The target was the bacterial UPF0758 protein VC_0510: MNPKTSEYQKQQRYQENEILEHAAEILANRYVRGDALTNPDATKEYVRCKLGSYEREVFALLLLDNQNRLIEFKELFQGTVDAASVYPREVVKAVLEVNAAAVIFAHNHPSGDSTPSQADRRITERLKDTLALVDVRVLDHIVTGDTCTSFAERGWL

The starting design was a 65-residue minibinder: SNRLQDTPEGRLYMMIIIRLLFRKWKATGDDSMEEYHAAKATELLQILGFEITLQEVLAEFERLQ

Computed backbone of the complex, before any changes:
Amino acid sequence: MNPKTSEYQKQQRYQENEILEHAAEILANRYVRGDALTNPDATKEYVRCKLGSYEREVFALLLLDNQNRLIEFKELFQGTVDAASVYPREVVKAVLEVNAAAVIFAHNHPSGDSTPSQADRRITERLKDTLALVDVRVLDHIVTGDTCTSFAERGWL
Amino acid sequence: SNRLQDTPEGRLYMMIIIRLLFRKWKATGDDSMEEYHAAKATELLQILGFEITLQEVLAEFERLQ
């Protein structure tokens, strides 16, 4: 493999991340001011802007009110998303602290491959069942890489 | 071997969650549904790994009022 090709690919990723960071600032002003996250494409765009620059896996919550407006974007965990790294007690606490009516989960794959793992599916199902006890809806789980994958679009939610 | 709530961190989380569930109940405006909300809180706490009874949750709800 040509080392200069690898350096070029790294430079393209860096420039893409700068664009995403600027877009995240613009979108944060829009969605924090109460625009509803009812469009799956808008949700994917926001998640990609917020998590796309991280070089490690980050698991985050989009905490929503009863009109699906964004209350808070909260990064909770770093590291591979699985049962050992995602703690339902912390998710429940975060949701209850802001009295969210719904949540969207999000995490990134630094590899660029947004295909959800079986661990991603299992933790999503566990969190959905847990949050149902407090009447909090899990609307989606977005996995971002070079593209975004939505659990809801796949029929997994 | 030890219960989750027997550590300082675990007990802190349990008490925070109970207080937040109390606040969620009070936010509904339905003051007559204490035992229903306490039962749901108890079930949630048990799923999260805490060994707590409905009577203990009810006692905490009464203390918080």

The target site comprised P88, R89, V92, K93, L96, E97, T130, L133 and V134 in helices, and D135 in a loop. All structures and changes in binding were computed, not measured. Each variant was compared with the baseline, the best design up to that point. The first baseline was the starting design, which could not be placed reliably on the target.

## Variant 1

By the model's reckoning, I16->R + L21->E made a weaker binder than the baseline. Both substitutions put charges in place of hydrophobic side chains on binder helix 1. Neither design had a dependable pose, so contacts could not explain the result.

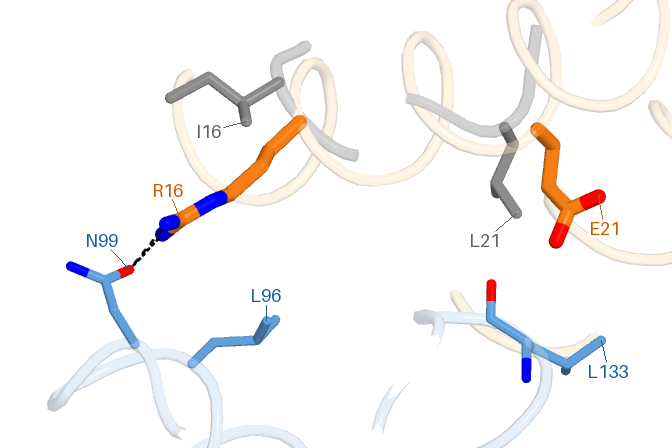
I16->R + L21->E near target L96, N99 and L133, with the old binder overlaid on the new pose, old side chains gray, new ones orange and target residues blue. Only one of the repeated predictions is pictured each time, with dashes for its possible hydrogen bonds; the discussion ignores those that don't recur across predictions.

## Variant 2

Following Y13->I + L44->A, predicted affinity decreased. The binder lost an aromatic ring from helix 1 and most of a leucine side chain from helix 2. Its placement stayed uncertain, leaving the cause open.

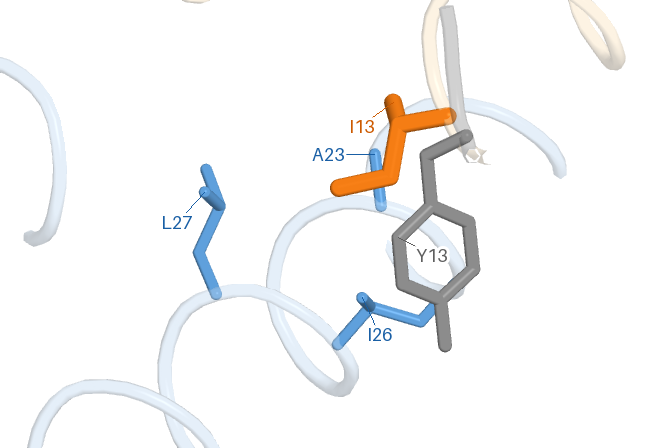
Y13->I near target A23, I26 and L27, overlaid on the new pose.

## Variant 3

What L4->M + K24->I produced was weaker modelled binding. A binder loop took on a more flexible side chain and helix 1 lost a positive charge, again without reliable contacts to interpret.

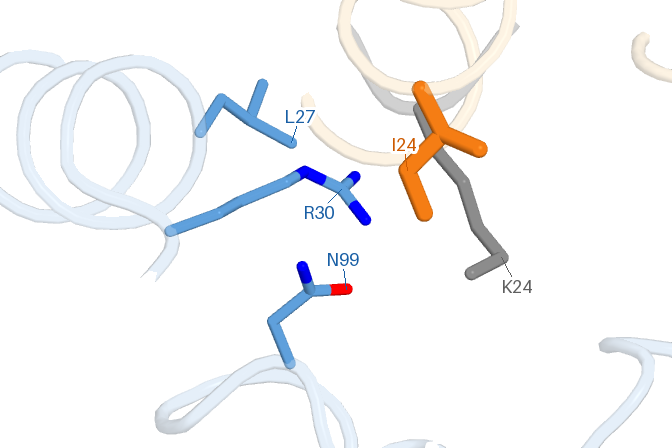
K24->I near target L27, R30 and N99, overlaid on the new pose.

## Variant 4

The I17->Q + K40->M variant looked, in prediction, like a worse binder than the baseline. Binder helix 1 became more polar and helix 2 less so, but no trustworthy pose showed why that hurt. The starting design remained the baseline.

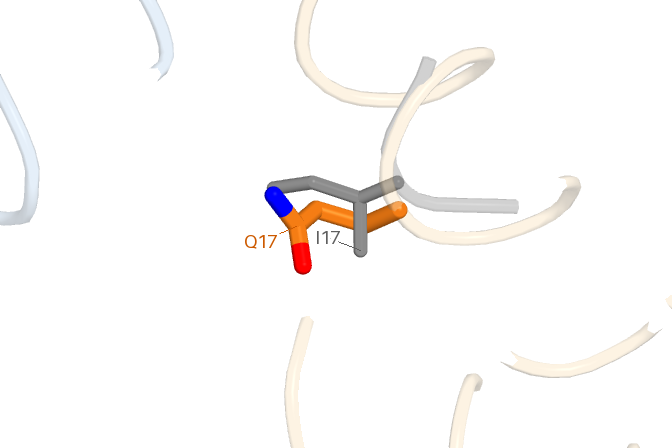
I17->Q overlaid on the new pose, with no target residue near enough to draw.

## Variant 5

The model rated Y13->L + I16->M a far stronger binder than the baseline. A well-defined pose emerged, with binder L13 against target R89 and K93, and binder M16 against target L96 and E97. Long charged side chains have hydrocarbon stems, which plausibly suited these nonpolar partners. Neither substitution was tested alone, and both were carried forward.

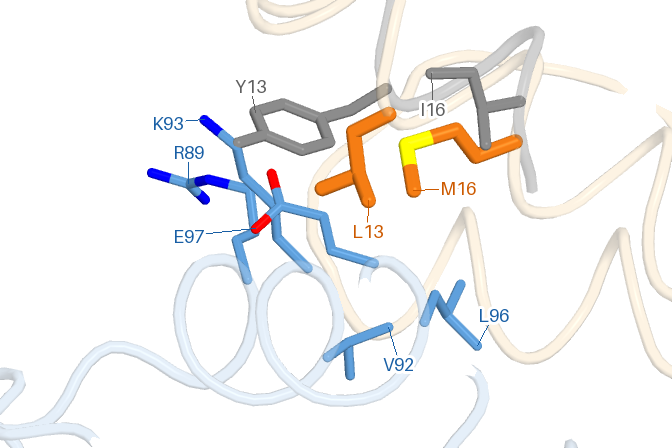
Y13->L + I16->M near target R89, V92, K93, L96 and E97, overlaid on the new pose.

## Variant 6

After L21->A + I47->M, computed affinity fell sharply. Binder L21 had only grazed target L133 and V134, and binder I47 had brushed target R126, T130 and L133, yet the pose became uncertain. Such light contacts did not explain so large a loss.

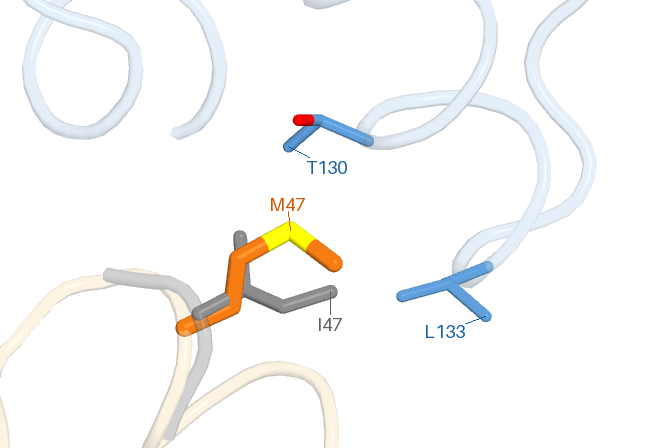
I47->M beside target T130 and L133.

## Variant 7

L12->E + L20->F produced much tighter predicted binding. Binder L12 had made no consistent target contact, whereas E12 just reached the oppositely charged target K93. Binder F20 lay against target L96 and V134, as the leucine had. Charge attraction, fuller coverage of this hydrophobic patch, or both may have helped. The pair joined the baseline.

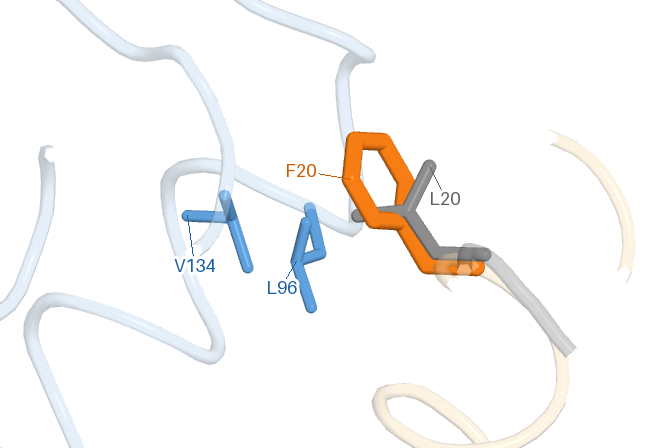
L20->F beside target L96 and V134.

## Variant 8

In the model, L21->F + E43->K looked neither better nor worse than the baseline. Binder position 21 went from grazing target L133 and V134 to resting on V134, while position 43 stayed against target L133 despite its reversed charge. Binder E12 gained a salt bridge to target K93, but binder K40 lost its contacts with target L133 and D135. These changes may have cancelled out, and neither substitution was kept.

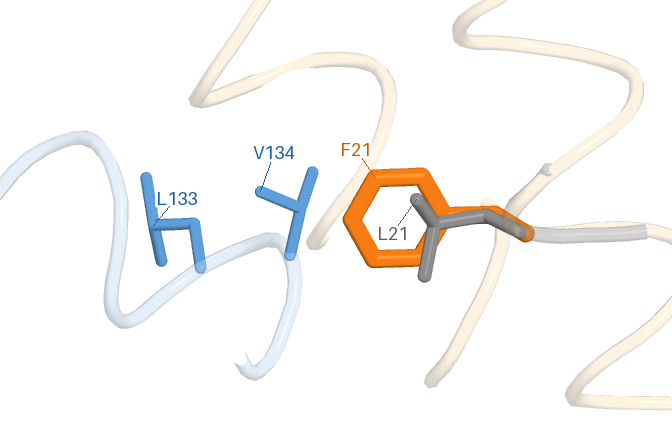
L21->F beside target L133 and V134.

## Variant 9

By the model's reckoning, F20->I + L48->V bound far more weakly than the baseline. Binder I20 kept target L96 but lost V134. Binder V48 kept target R89 and V92 but lost P88 and the backbone hydrogen bond to R89. Other contacts shifted too, and the salt bridge from binder K40 to target D135 broke. The smaller side chains may have seated the helices less well.

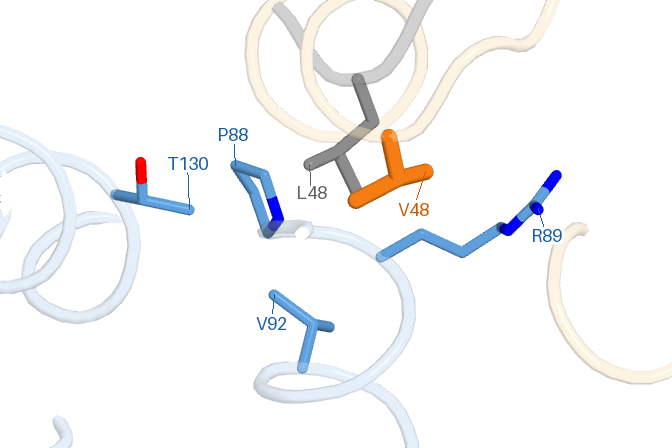
L48->V beside target P88, R89, V92 and T130.

## Variant 10

With F20->V + L21->I, predicted affinity was roughly maintained. Binder V20 held target L96 and gave up V134, while binder I21 settled against V134, which L21 had only brushed. One neighbour may thus have covered for the other, and a ring at position 20 appeared dispensable in this pairing. The baseline was unchanged.

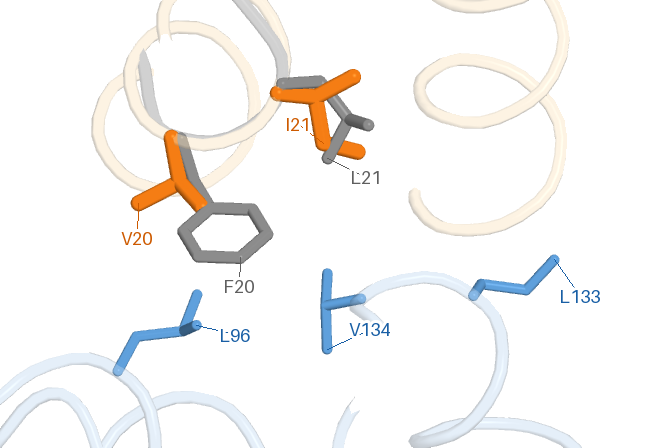
F20->V + L21->I beside target L96, L133 and V134.

## Variant 11

What L13->D + L48->E produced was much weaker computed binding. Where binder L13 had rested on target R89 and K93, D13 formed salt bridges with both, but also sat near the like-charged target E90. Binder E48 retained target P88 and R89 but lost V92. Repulsion and the cost of stripping water from carboxylates probably outweighed the new ion pairs.

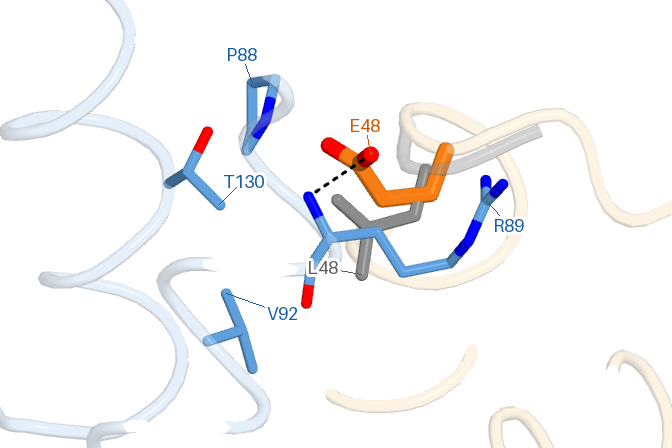
L48->E beside target P88, R89, V92 and T130.

## Variant 12

The L13->Q + K24->R variant looked like a far worse binder in the model. Binder Q13 traded packing against target R89 and K93 for a hydrogen bond to E90. Binder R24 preserved the lysine's salt bridge to target D135 but not its packing, and binder L48 lost its backbone hydrogen bond to target R89. Polar contacts seemed a poor replacement for close packing.

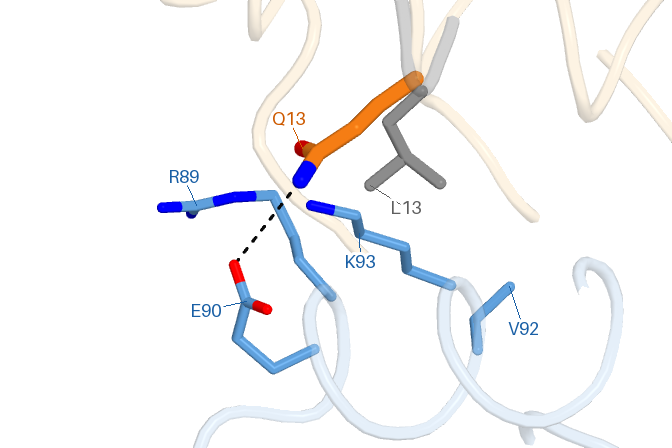
L13->Q beside target R89, E90, V92 and K93.

## Variant 13

The model judged I17->F + F20->A a weaker binder than the baseline. Binder F17 added target K93 and L96 to the isoleucine's contact with V92, while binder A20 kept target L96 but lost V134. Although binder K24 now reached V134, the added contacts apparently did not make up for so small a residue at position 20.

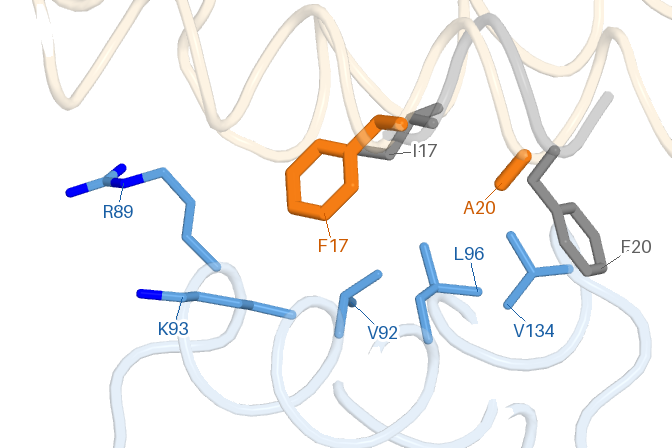
I17->F + F20->A beside target R89, V92, K93, L96 and V134.

## Variant 14

Following L44->F + F50->V, expected affinity dropped steeply. Binder L44 had lain against target L133, and F50, in a binder loop, had skimmed target R89. The variant could not be placed reliably. A ring at position 44 may have crowded the interface, though losing F50 could also have mattered.

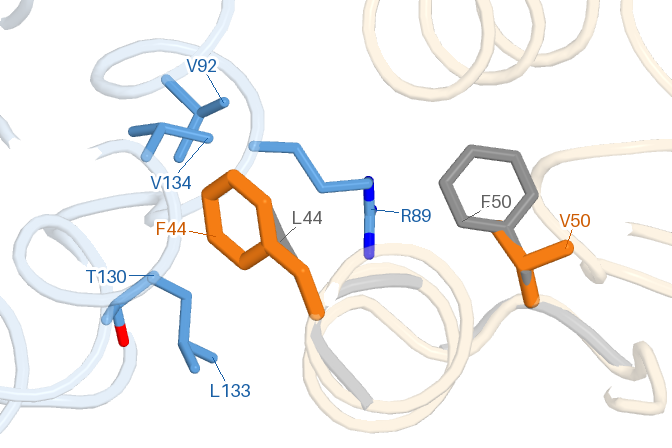
L44->F + F50->V overlaid on the earlier pose, near target R89, V92, T130, L133 and V134.

## Variant 15

L21->F + L44->Y produced far weaker modelled binding. The baseline pose, with binder L44 on target L133 and binder L21 grazing target L133 and V134, gave way to an uncertain one. Because F21 had been tolerated in variant 8, the bulky tyrosine was the likelier cause.

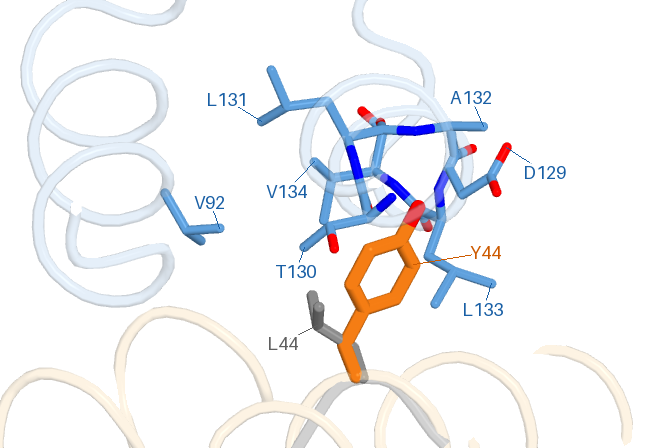
L44->Y overlaid on the earlier pose, near target V92 and D129 through V134.

## Variant 16

In prediction, L44->I + L48->T looked much worse than the baseline. Binder I44 touched target V92, T130 and V134 in addition to L133. Binder T48 kept the leucine's contacts with target R89 and V92 but lost P88. The short, polar threonine may have fitted poorly, and both new residues branch at the beta carbon, which helices tend to disfavor.

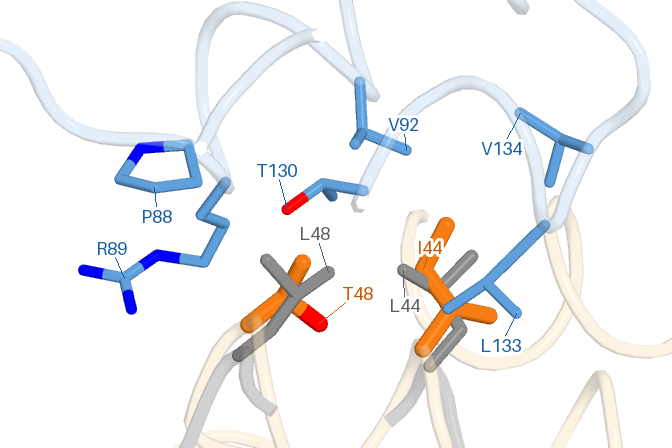
L44->I + L48->T beside target P88, R89, V92, T130, L133 and V134.

## Variant 17

By the model's reckoning, K40->R + L48->R was a far weaker binder than the baseline. Binder K40 had touched target L133 and paired with D135, while binder L48 had nestled among target P88, R89 and V92. No dependable pose remained, perhaps because R48 brought a positive charge to a largely nonpolar spot beside target R89.

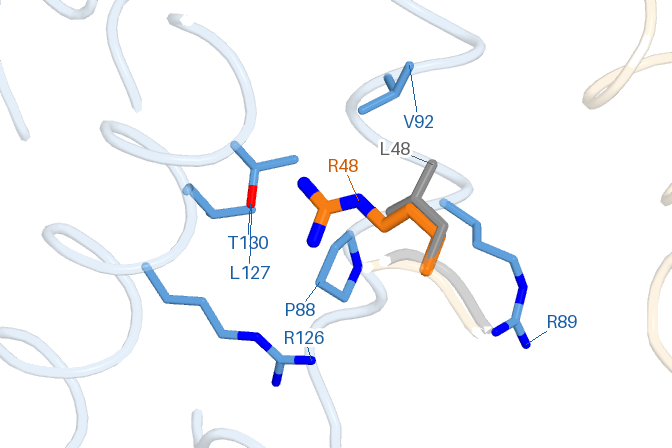
L48->R overlaid on the earlier pose, near target P88, R89, V92, R126, L127 and T130.

## Variant 18

After L13->A + L44->I, predicted affinity decreased greatly. The binder's two leucines had covered target R89, K93 and L133, and without them its placement was uncertain. I44 had allowed a defined pose in variant 16, so alanine's short reach probably contributed.

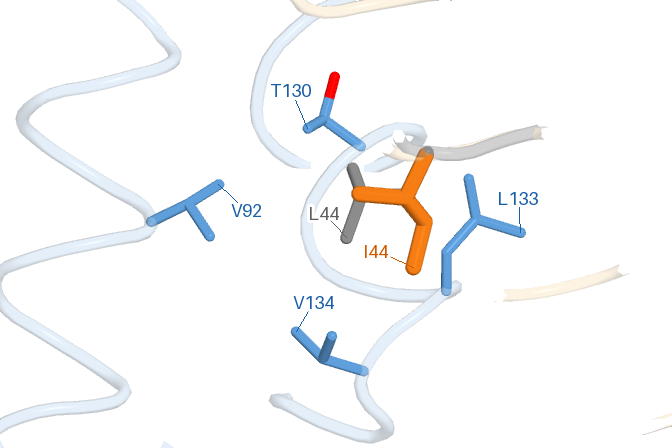
L44->I overlaid on the earlier pose, near target V92, T130, L133 and V134.

## What the target favored

The best design was variant 7, carrying L12->E + Y13->L + I16->M + L20->F and predicted to bind far better than the start: SNRLQDTPEGRELMMMIIRFLFRKWKATGDDSMEEYHAAKATELLQILGFEITLQEVLAEFERLQ

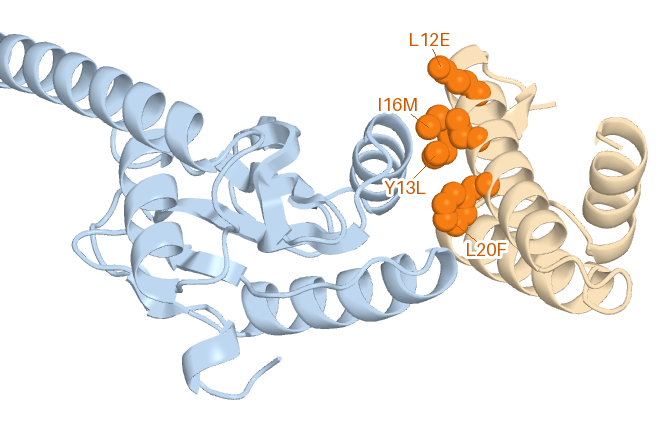
The final complex, with the target pale blue, the binder pale orange and side chains that differ from the start as orange spheres.

The predictions favored a hydrophobic face across both binder helices. On helix 1, that meant leucine at 13 against target R89 and K93, methionine at 16 against target K93, L96 and E97, and isoleucine at 17 against target V92. Target L96 and V134 were covered about equally well by binder F20 or by V20 with I21.

On helix 2, the predictions favored leucine at 44 against target L133, and at 48 against target P88, R89 and V92, with a backbone hydrogen bond to R89. Around this core, binder K24 and K40 formed salt bridges with target D135, while binder L4 and E43 rested on target R89 and L133 respectively.

Because substitutions came in pairs, individual preferences remained inferences. With that caution, the predictions argued against polar or tiny residues at binder position 13, aromatic, beta-branched or tiny ones at 44, and shorter, polar or charged ones at 48.